The target is dihydroneopterin aldolase from Verrucomicrobiota: MTDTIEIRKLRVTTHIGVPDEERAAPQELLLSIVMTPQASFRHLGDDIAQTVDYYAVSLELEALAAEKPRKLIETLAADVADHLLSHHPLRRVDVLVEKFILPNTECVAVRTVREKVA

The starting nanobody, numbered sequentially along its chain: QVQLQESGGGLVQAGGSLRLSCTYSGQTDSIALLGWFRQAPGKERETVATILTIYDSTQYADAVKGRFTISRDNAKDTVYLEMNSLKPEDTAVYYCASVEAPRGEPVKLNWGQGTQVTVSS

The two are predicted to dock like this:
């Protein structure tokens, strides 16, 4: 059995896009994260210090998106995954980034699934 | 606006210890997260350690876990980074940062000027 913690549709504001003019203005993206912790939920002792703190994660991801401009949403997805795996006790992350730029679709999305090397 | 001022950087030998301090001031009531970041020459800035203001929960980069401790003294509006067992790869400019999370608005990042930490082999 694999326990997961999810953050769904976290709104982040960032400067993103290949064209310079697009990247100069802020855009709202949505991040959806599925995190697989190293520890089972049954072994947490009801102690926040023993789990992945999703409030901390949400603030970290908003800050990571706001910190610097990027051209590609793939880069943001990779940076989010790298950050989560190197700062929280996770075995796997599934990162979905949604961008609302094309007129004839609901969104463009990229997804990366990363696992911590044992 | 939040203002941040770091102090405590310097030169130290490998295996040594150093304590960084960061005083924050201004409109601090919406600060949700305080943290230390670092940037080594030719590298991107990375998160080192963070602390939530609501219940002082801490997070650490894997590279510093067990060696560095973030803490804060709310009475002094100061956040600290205690760095032990320092290694040459810890050499970087260390920045204090705040994340304000005002309701219904994008987060705001505020950065200090940075303080140099140099760890000699």
């Amino acid at each position: 059995m694999t326990d997961t913690i999810e953050i769904r549709k976290l709104r982040v504001t960032t400067h993103i896009g290949v064209p310079d003019e697009e990247r100069a203005a802020p855009q709202e993206l949505l991040l959806s994260i599925v995190m697989t912790p190293q520890a089972s939920f049954r072994h947490l002792g009801d102690d926040i210090a023993q789990t992945v703190d999703y409030y901390a994660v949400s603030l970290e991801l908003e800050a990571l998106a706001a910190e610097k401009p990027r051209k590609l949403i793939e880069t943001l997805a990779a940076d989010v995954a790298d950050h989560l795996l190197s700062h929280h006790p996770l075995r796997r992350v599934d990162v979905l980034v949604e961008k609302f730029i094309l007129p004839n679709t609901e969104c463009v999305a990229v997804r990366t699934v990363r696992e911590k090397v044992a | 606006q939040v203002q941040l001022q770091e102090s405590g950087g310097g030169l130290v030998q490998a295996g040594g210890s150093l304590r960084l301090s960061c005083t924050y001031s201004g409109q601090t009531d919406s600060i949700a997260l305080l943290g230390w970041f670092r940037q080594a020459p030719g590298k991107e800035r990375e998160t080192v350690a963070t602390i939530l203001t609501i219940y002082d929960s801490t997070q650490y980069a894997d590279a510093v876990k067990g060696r560095f401790t973030i803490s804060r003294d709310n009475a002094k509006d100061t956040v600290y980074l205690e760095m032990n067992s320092l290694k040459p790869e810890d050499t970087a400019v260390y920045y204090c940062a705040s994340v304000e999370a005002p309701r219904g608005e994008p987060v705001k990042l505020n950065w200090g000027q940075g303080t140099q930490v140099t760890v000699s082999s």

Every structure and outcome here came from computer prediction, with nothing measured in a lab.

## Step 1: positions 33 and 59

The binder's Leu33, in CDR1, was swapped to Met, and its Gln59, in CDR2, to Ser. Leu33 had rested on the target's Leu59, while Gln59 had lain against the target's His88 and hydrogen-bonded to it.

This variant was predicted to bind better and became the current lead. Met33 kept the Leu59 contact and also reached the target's Glu60, plausibly because methionine is longer and more flexible. Ser59 hydrogen-bonded to the target's His87 backbone instead of to His88. Either swap could have supplied the gain.

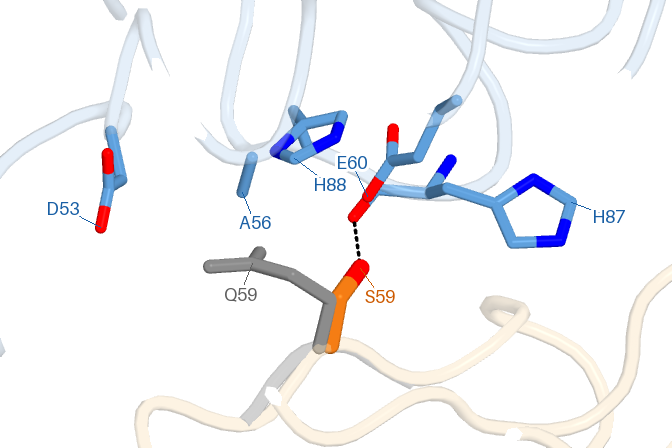
Gln59 to Ser near the target's His87 and His88, with the old side chain gray, the new one orange and target residues blue. Each close-up shows one of several predicted models, with close polar atoms joined by dashes; the text counts only contacts that most of the models share.

## Step 2: positions 32 and 59

Ala32 in CDR1 became Asn, and Ser59 went back to Gln. The alanine had touched the target's Leu59, and the serine had bonded to its His87 backbone.

With these swaps, the modelled grip improved, and both were carried forward. Asn32 stayed on Leu59 and added a hydrogen bond to the target's Tyr55, which alanine's methyl group cannot make. Gln59 regained its His88 bond and met the target's Ala56. The current lead now differed from the start only by Asn32 and Met33, so that pair was beneficial without Ser59.

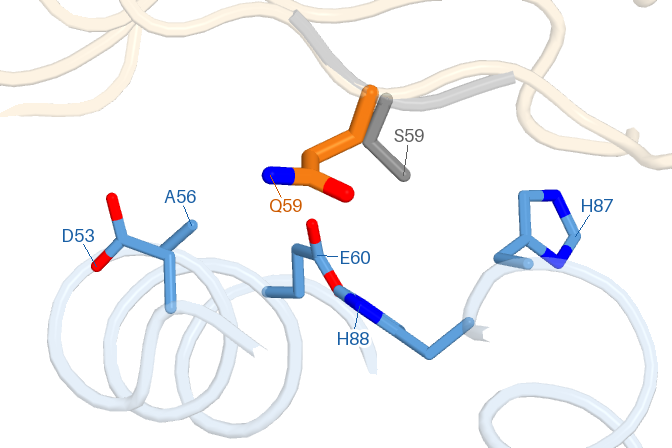
Ser59 to Gln, with the target's Ala56, His87 and His88.

## Step 3: positions 54 and 107

Next came Ile54 to Phe in CDR2 and Val107 to Tyr in CDR3. The old residues had sat against the target's Tyr55 and Glu62, respectively.

The computed verdict on binding was much worse, and the current lead stood. No reliable complex emerged, leaving no new contacts to inspect. Both swaps put aromatic rings in place of compact, branched side chains, so crowding was one possible cause.

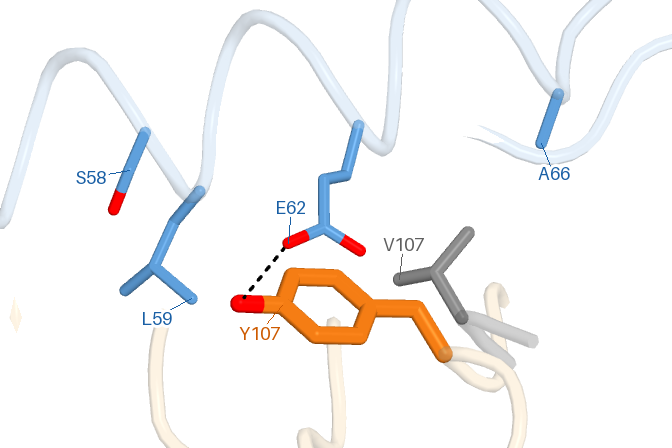
Val107 to Tyr, with the target's Leu59, Glu62 and Ala66.

## Step 4: positions 106, 107 and 109

In CDR3, Pro106 became Gly, and Val107 and Leu109 both became Ala. Pro106 had touched Thr13 on a target strand. Val107 had covered Glu62, and Leu109 had lain across Ala63, Ala66 and Glu67, all on a target helix.

Predicted affinity was far lower than the current lead's, and the swaps were dropped. The variant could not be placed with confidence. Trimming these side chains probably removed useful nonpolar surface, and glycine may have loosened a loop that proline had stiffened.

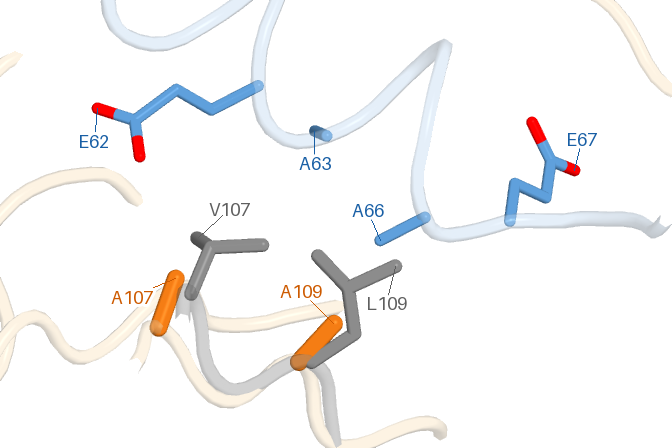
Val107 to Ala and Leu109 to Ala, laid onto the earlier design's pose by the target's Glu62, Ala63, Ala66 and Glu67.

## Step 5: positions 52 and 109

This step paired Leu52 to Val in CDR2 with Leu109 to Ala. Leu52 had nestled against the target's Tyr55 and Ala56, and Leu109 against its Ala63, Ala66 and Glu67.

Swapping these in left a much weaker predicted binder, so neither was kept. Its position on the target was uncertain. Alanines on a helix offer little protruding surface, and the binder may need leucine's reach to meet them.

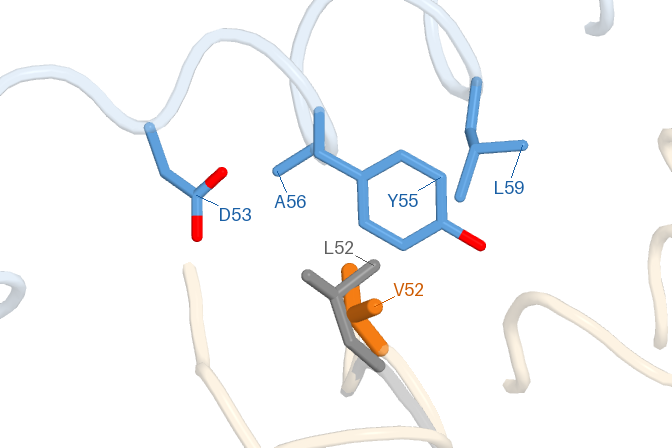
Leu52 to Val, overlaid on the earlier design's pose beside the target's Tyr55 and Ala56.

## Step 6: positions 32, 33 and 52

Asn32 reverted to Ala, Met33 reverted to Leu, and Leu52 became Ile. On the target, Asn32 had bonded to Tyr55 and touched Leu59, Met33 had spanned Leu59 and Glu60, and Leu52 had met Tyr55 and Ala56.

Predicted affinity fell sharply, and the current lead stayed. Ile52 kept leucine's partners, but CDR1 lost its Tyr55 bond and Glu60 contact. Elsewhere, the binder's Leu109 left Ala66, and its own Tyr55 met the target's Tyr55. Undoing the CDR1 gains likely mattered, though isoleucine's different branching could have contributed.

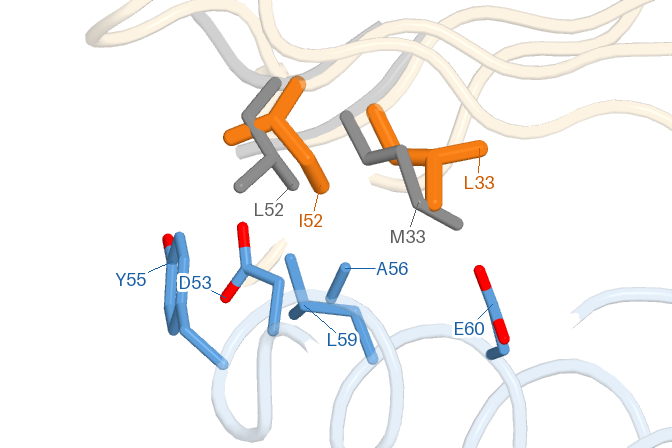
Leu52 to Ile and Met33 to Leu, with the target's Tyr55, Ala56, Leu59 and Glu60.

## Step 7: positions 33 and 107

Met33 to Leu was combined with Val107 to Ala. Methionine had touched the target's Leu59 and Glu60, and valine its Glu62.

The variant was predicted to bind far worse and was set aside. Leu33 reached only Leu59, while Ala107 still touched Glu62. Both replacements were shorter, so a looser fit along this helix seemed plausible, even where a contact survived.

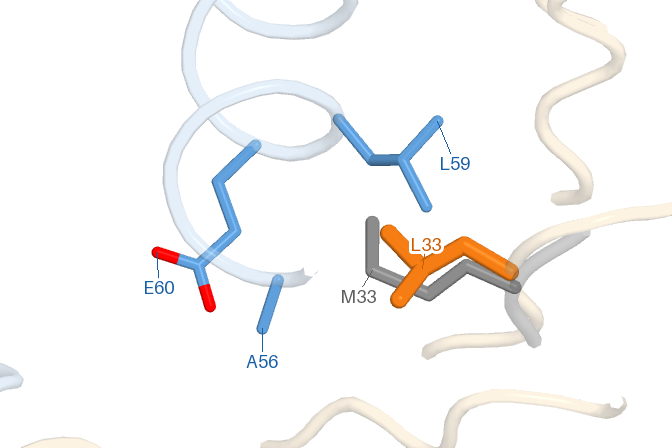
Met33 to Leu, with the target's Ala56, Leu59 and Glu60.

## Step 8: positions 29, 59 and 101

The swaps were Asp29 to Ser in CDR1, Gln59 to Met, and Ala101 to Ser in CDR3. Asp29 had made no consistent target contact. Gln59 had touched the target's Ala56 and bonded to His88, while Ala101 had only grazed Leu59 and Glu62.

With this trio, the binder was expected to grip better, and it became the current lead. Met59 gave up the hydrogen bond but settled against Glu60, His87 and His88, where a flexible nonpolar chain could suit the histidine rings. Ser101's hydroxyl bonded to Glu62. Ser29 still had no steady partner, although shedding a negative charge might help against this acidic surface. The swaps' separate shares remained unknown.

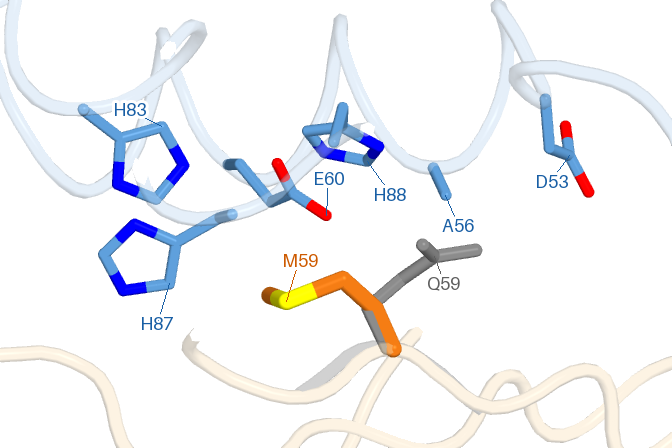
Gln59 to Met, with the target's Glu60, His87 and His88.

## Step 9: positions 54 and 107

Ile54, which had leaned on the target's Tyr55, became Met. Val107, which had rested on its Glu62, became Tyr.

The predicted verdict was much weaker binding, and the current lead held. There was no trustworthy pose to examine. Tyr107 was shared with step 3, raising the suspicion that its ring was too large, but both variants had also lost Ile54.

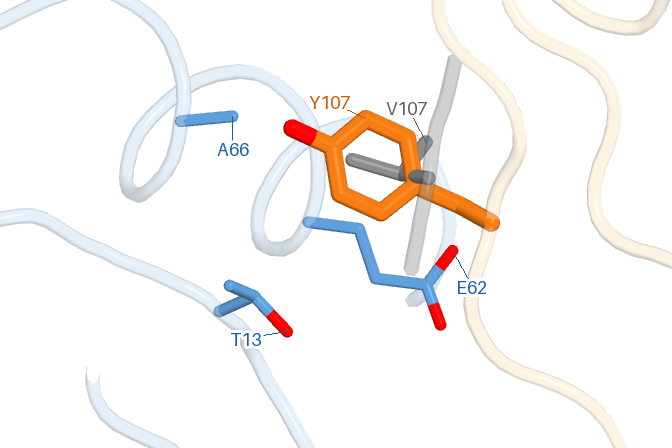
Val107 to Tyr, with the target's Thr13, Glu62 and Ala66.

## Step 10: positions 29, 33 and 107

Ser29 became Phe, while Met33 and Val107 both became Leu. Ser29 had lacked a regular partner, Met33 had contacted the target's Leu59 and Glu60, and Val107 its Glu62.

Computed affinity came out below the current lead's, and nothing was kept. Phe29 found no lasting contact, and Leu33 lost Glu60. Leu107 touched Ala63 as well as Glu62, but the binder's Leu109 lost Ala63 and its Pro106 lost Thr13. The larger residue may have nudged its CDR3 neighbors out of place.

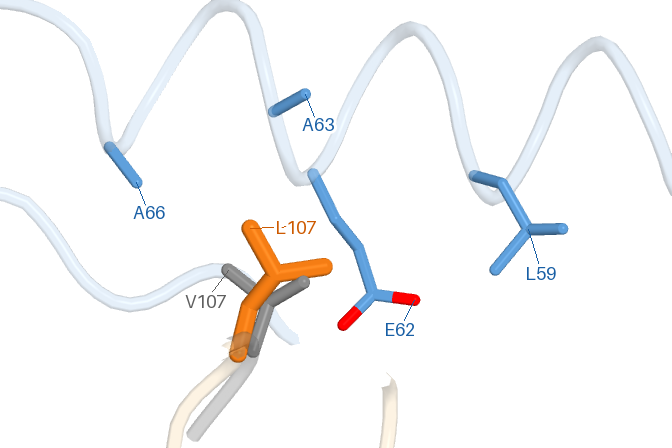
Val107 to Leu, with the target's Glu62, Ala63 and Ala66.

## Step 11: positions 52 and 109

Leu52 went to Ser and Leu109 to His. The first leucine had sat on the target's Tyr55 and Ala56, the second on its Ala63 and Glu67.

Swapping in this pair gave a far weaker modelled binder, which was discarded. How it would sit on the target was unclear. Polar side chains probably made poor substitutes against alanine methyl groups, echoing step 5, where both leucines had been shortened.

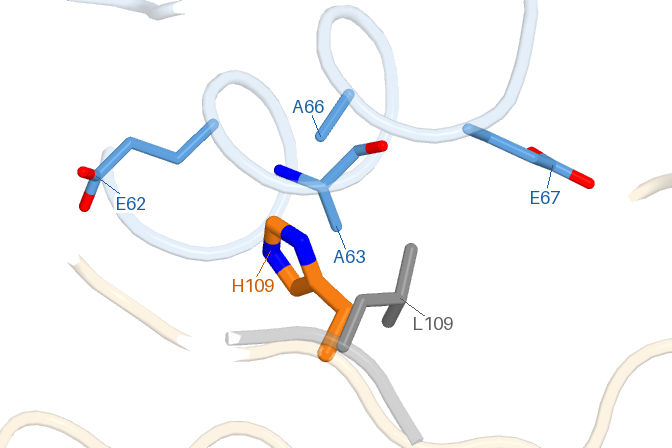
Leu109 to His, placed on the earlier design's pose near the target's Ala63, Ala66 and Glu67.

## Step 12: positions 33, 59 and 106

Met33 became Leu, Met59 became Gln, and Pro106 became Arg. On the target, Met33 had touched Leu59 and Glu60, Met59 had touched Glu60, His87 and His88, and Pro106 had met Thr13.

Predicted affinity dropped steeply, leaving the current lead in place. No convincing binding arrangement was found. Leu33 and Gln59 had appeared together in the starting design, which cast some suspicion on Arg106, a long, charged replacement for a compact, rigid ring.

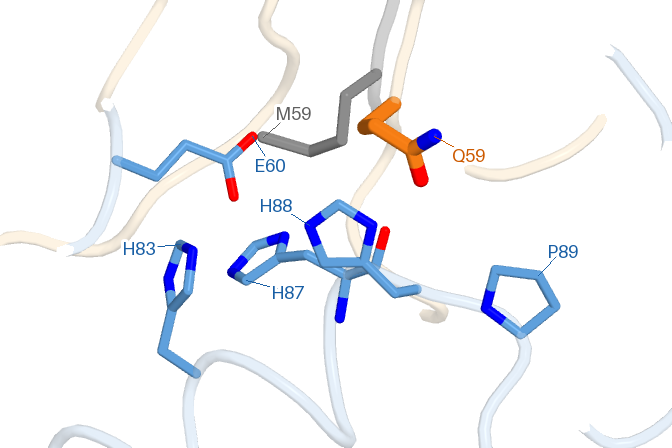
Met59 to Gln, with the target's Glu60, His83, His87 and His88.

## Step 13: positions 32, 33 and 107

This step made Asn32 to Ala, Met33 to Leu and Val107 to Ala. The old residues had supplied the bond to the target's Tyr55 and packing against its Leu59, Glu60 and Glu62.

The variant was expected to bind much worse and was not adopted. Its pose was too uncertain to interpret. It repeated step 7's swaps and also removed asparagine's amide, so Met59 and Ser101 apparently could not compensate.

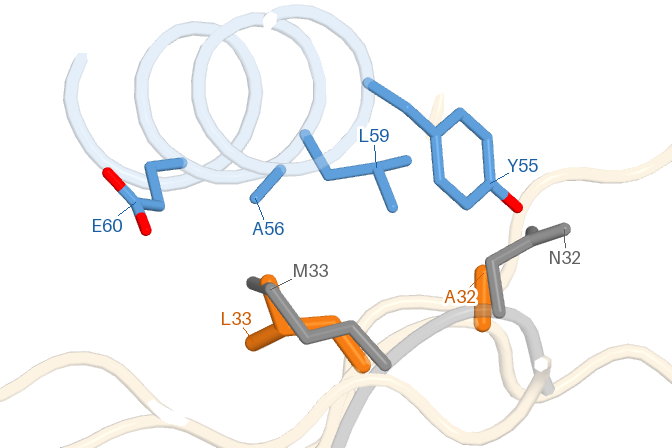
Met33 to Leu and Asn32 to Ala, with the target's Tyr55, Leu59 and Glu60.

## Step 14: positions 33, 50 and 99

Met33 went to Glu, Thr50 in CDR2 to His, and Val99 in CDR3 to Ile. Met33 had lain on the target's Leu59 and Glu60. Thr50 had only brushed Glu60, and Val99 had skimmed Leu59 and Ala63.

With these swaps, the predicted grip was far weaker, and the current lead remained. No dependable complex was obtained. Glu33 may have been repelled by Glu60, and the larger residues at 50 and 99 may have lacked room.

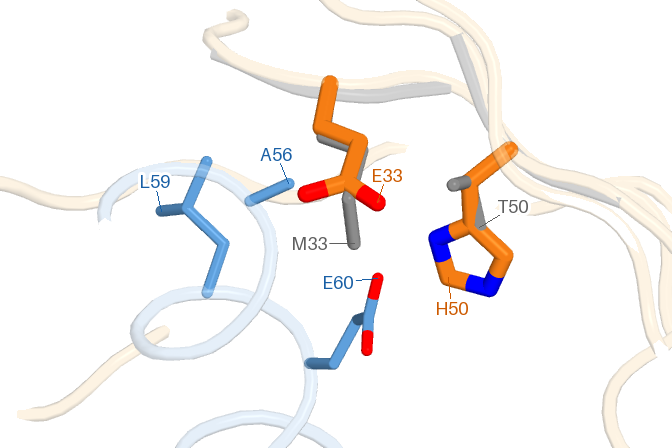
Met33 to Glu and Thr50 to His, set on the earlier design's pose by the target's Ala56, Leu59 and Glu60.

## Step 15: positions 52 and 55

In CDR2, Leu52 became Ile and the binder's Tyr55 became Arg. Leu52 had touched the target's Tyr55 and Ala56. The binder's tyrosine had rested against Asp53, on a target loop, and hydrogen-bonded to it.

The modelled verdict was weaker binding, so both swaps were dropped. Ile52 kept the same partners, and Arg55 formed a salt bridge with Asp53. These contacts did not readily explain the decline, though an exposed salt bridge may not repay the loss of a ring's packing.

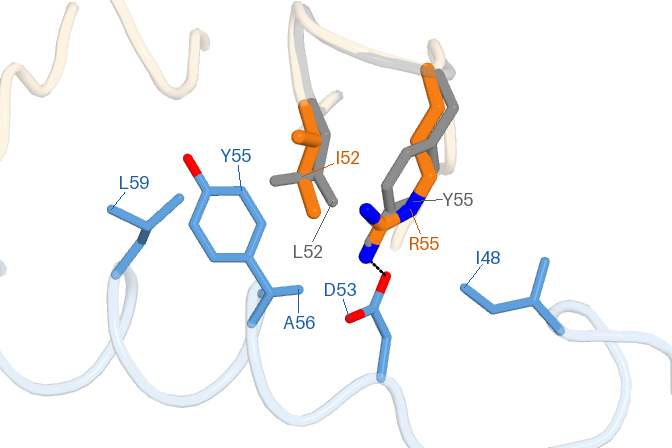
Leu52 to Ile and Tyr55 to Arg, with the target's Asp53, Tyr55 and Ala56.

## Step 16: positions 55 and 101

The binder's Tyr55 became Arg, and Ser101 became Ile. They had hydrogen-bonded to the target's Asp53 and Glu62, respectively.

Predicted affinity was much lower than the current lead's, and neither swap was kept. The binding geometry was unresolved. Since Arg55 had allowed a pose in step 15, Ile101 was a plausible cause of the steeper fall, putting nonpolar bulk beside a carboxylate.

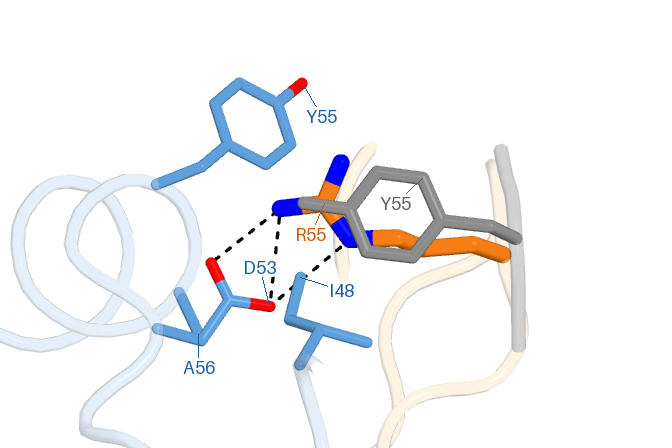
Tyr55 to Arg, with the target's Ile48, Asp53 and Tyr55.

## What the predictions favor

The best design overall came from step 8: QVQLQESGGGLVQAGGSLRLSCTYSGQTSSINMLGWFRQAPGKERETVATILTIYDSTMYADAVKGRFTISRDNAKDTVYLEMNSLKPEDTAVYYCASVESPRGEPVKLNWGQGTQVTVSS

It differed from the start by Ser29, Asn32, Met33, Met59 and Ser101, and was predicted to bind far better, with a confidently modelled interface.

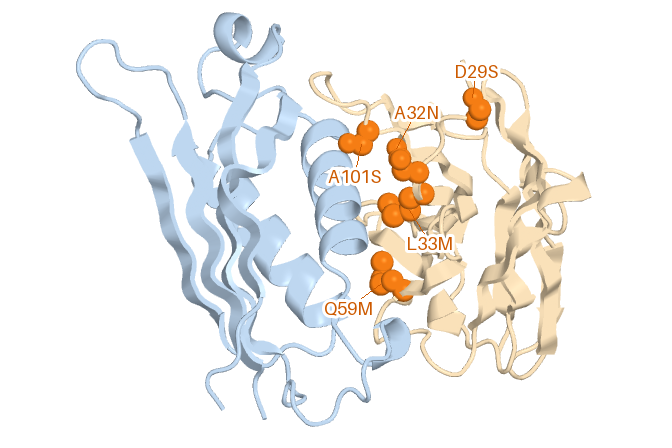
The whole final complex, with the target pale blue, the binder pale orange and side chains that differ from the start as orange spheres.

The predictions favored close nonpolar packing along the target's helix from Tyr55 to Glu67. On the binder, that meant flexible methionines at 33 and 59, leucines at 52 and 109, and compact Ile54, Pro106 and Val107. Hydrogen bonds completed the fit, from the binder's Asn32, Tyr55 and Ser101 to the target's Tyr55, Asp53 and Glu62, respectively.

The framework contributed too, though it was never varied. The binder's Glu44, Arg45 and Asp62 formed salt bridges with the target's Lys68, Glu67 and Lys116, while its Thr47 and Ala61 lay against His87, and Trp111 against Glu67.

Because swaps always came in groups, these preferences remain inferences. The predictions argued against shrinking the leucines or making them polar, resizing Val107, replacing Pro106 or Met33, and putting arginine at 55 or nonpolar bulk at 101.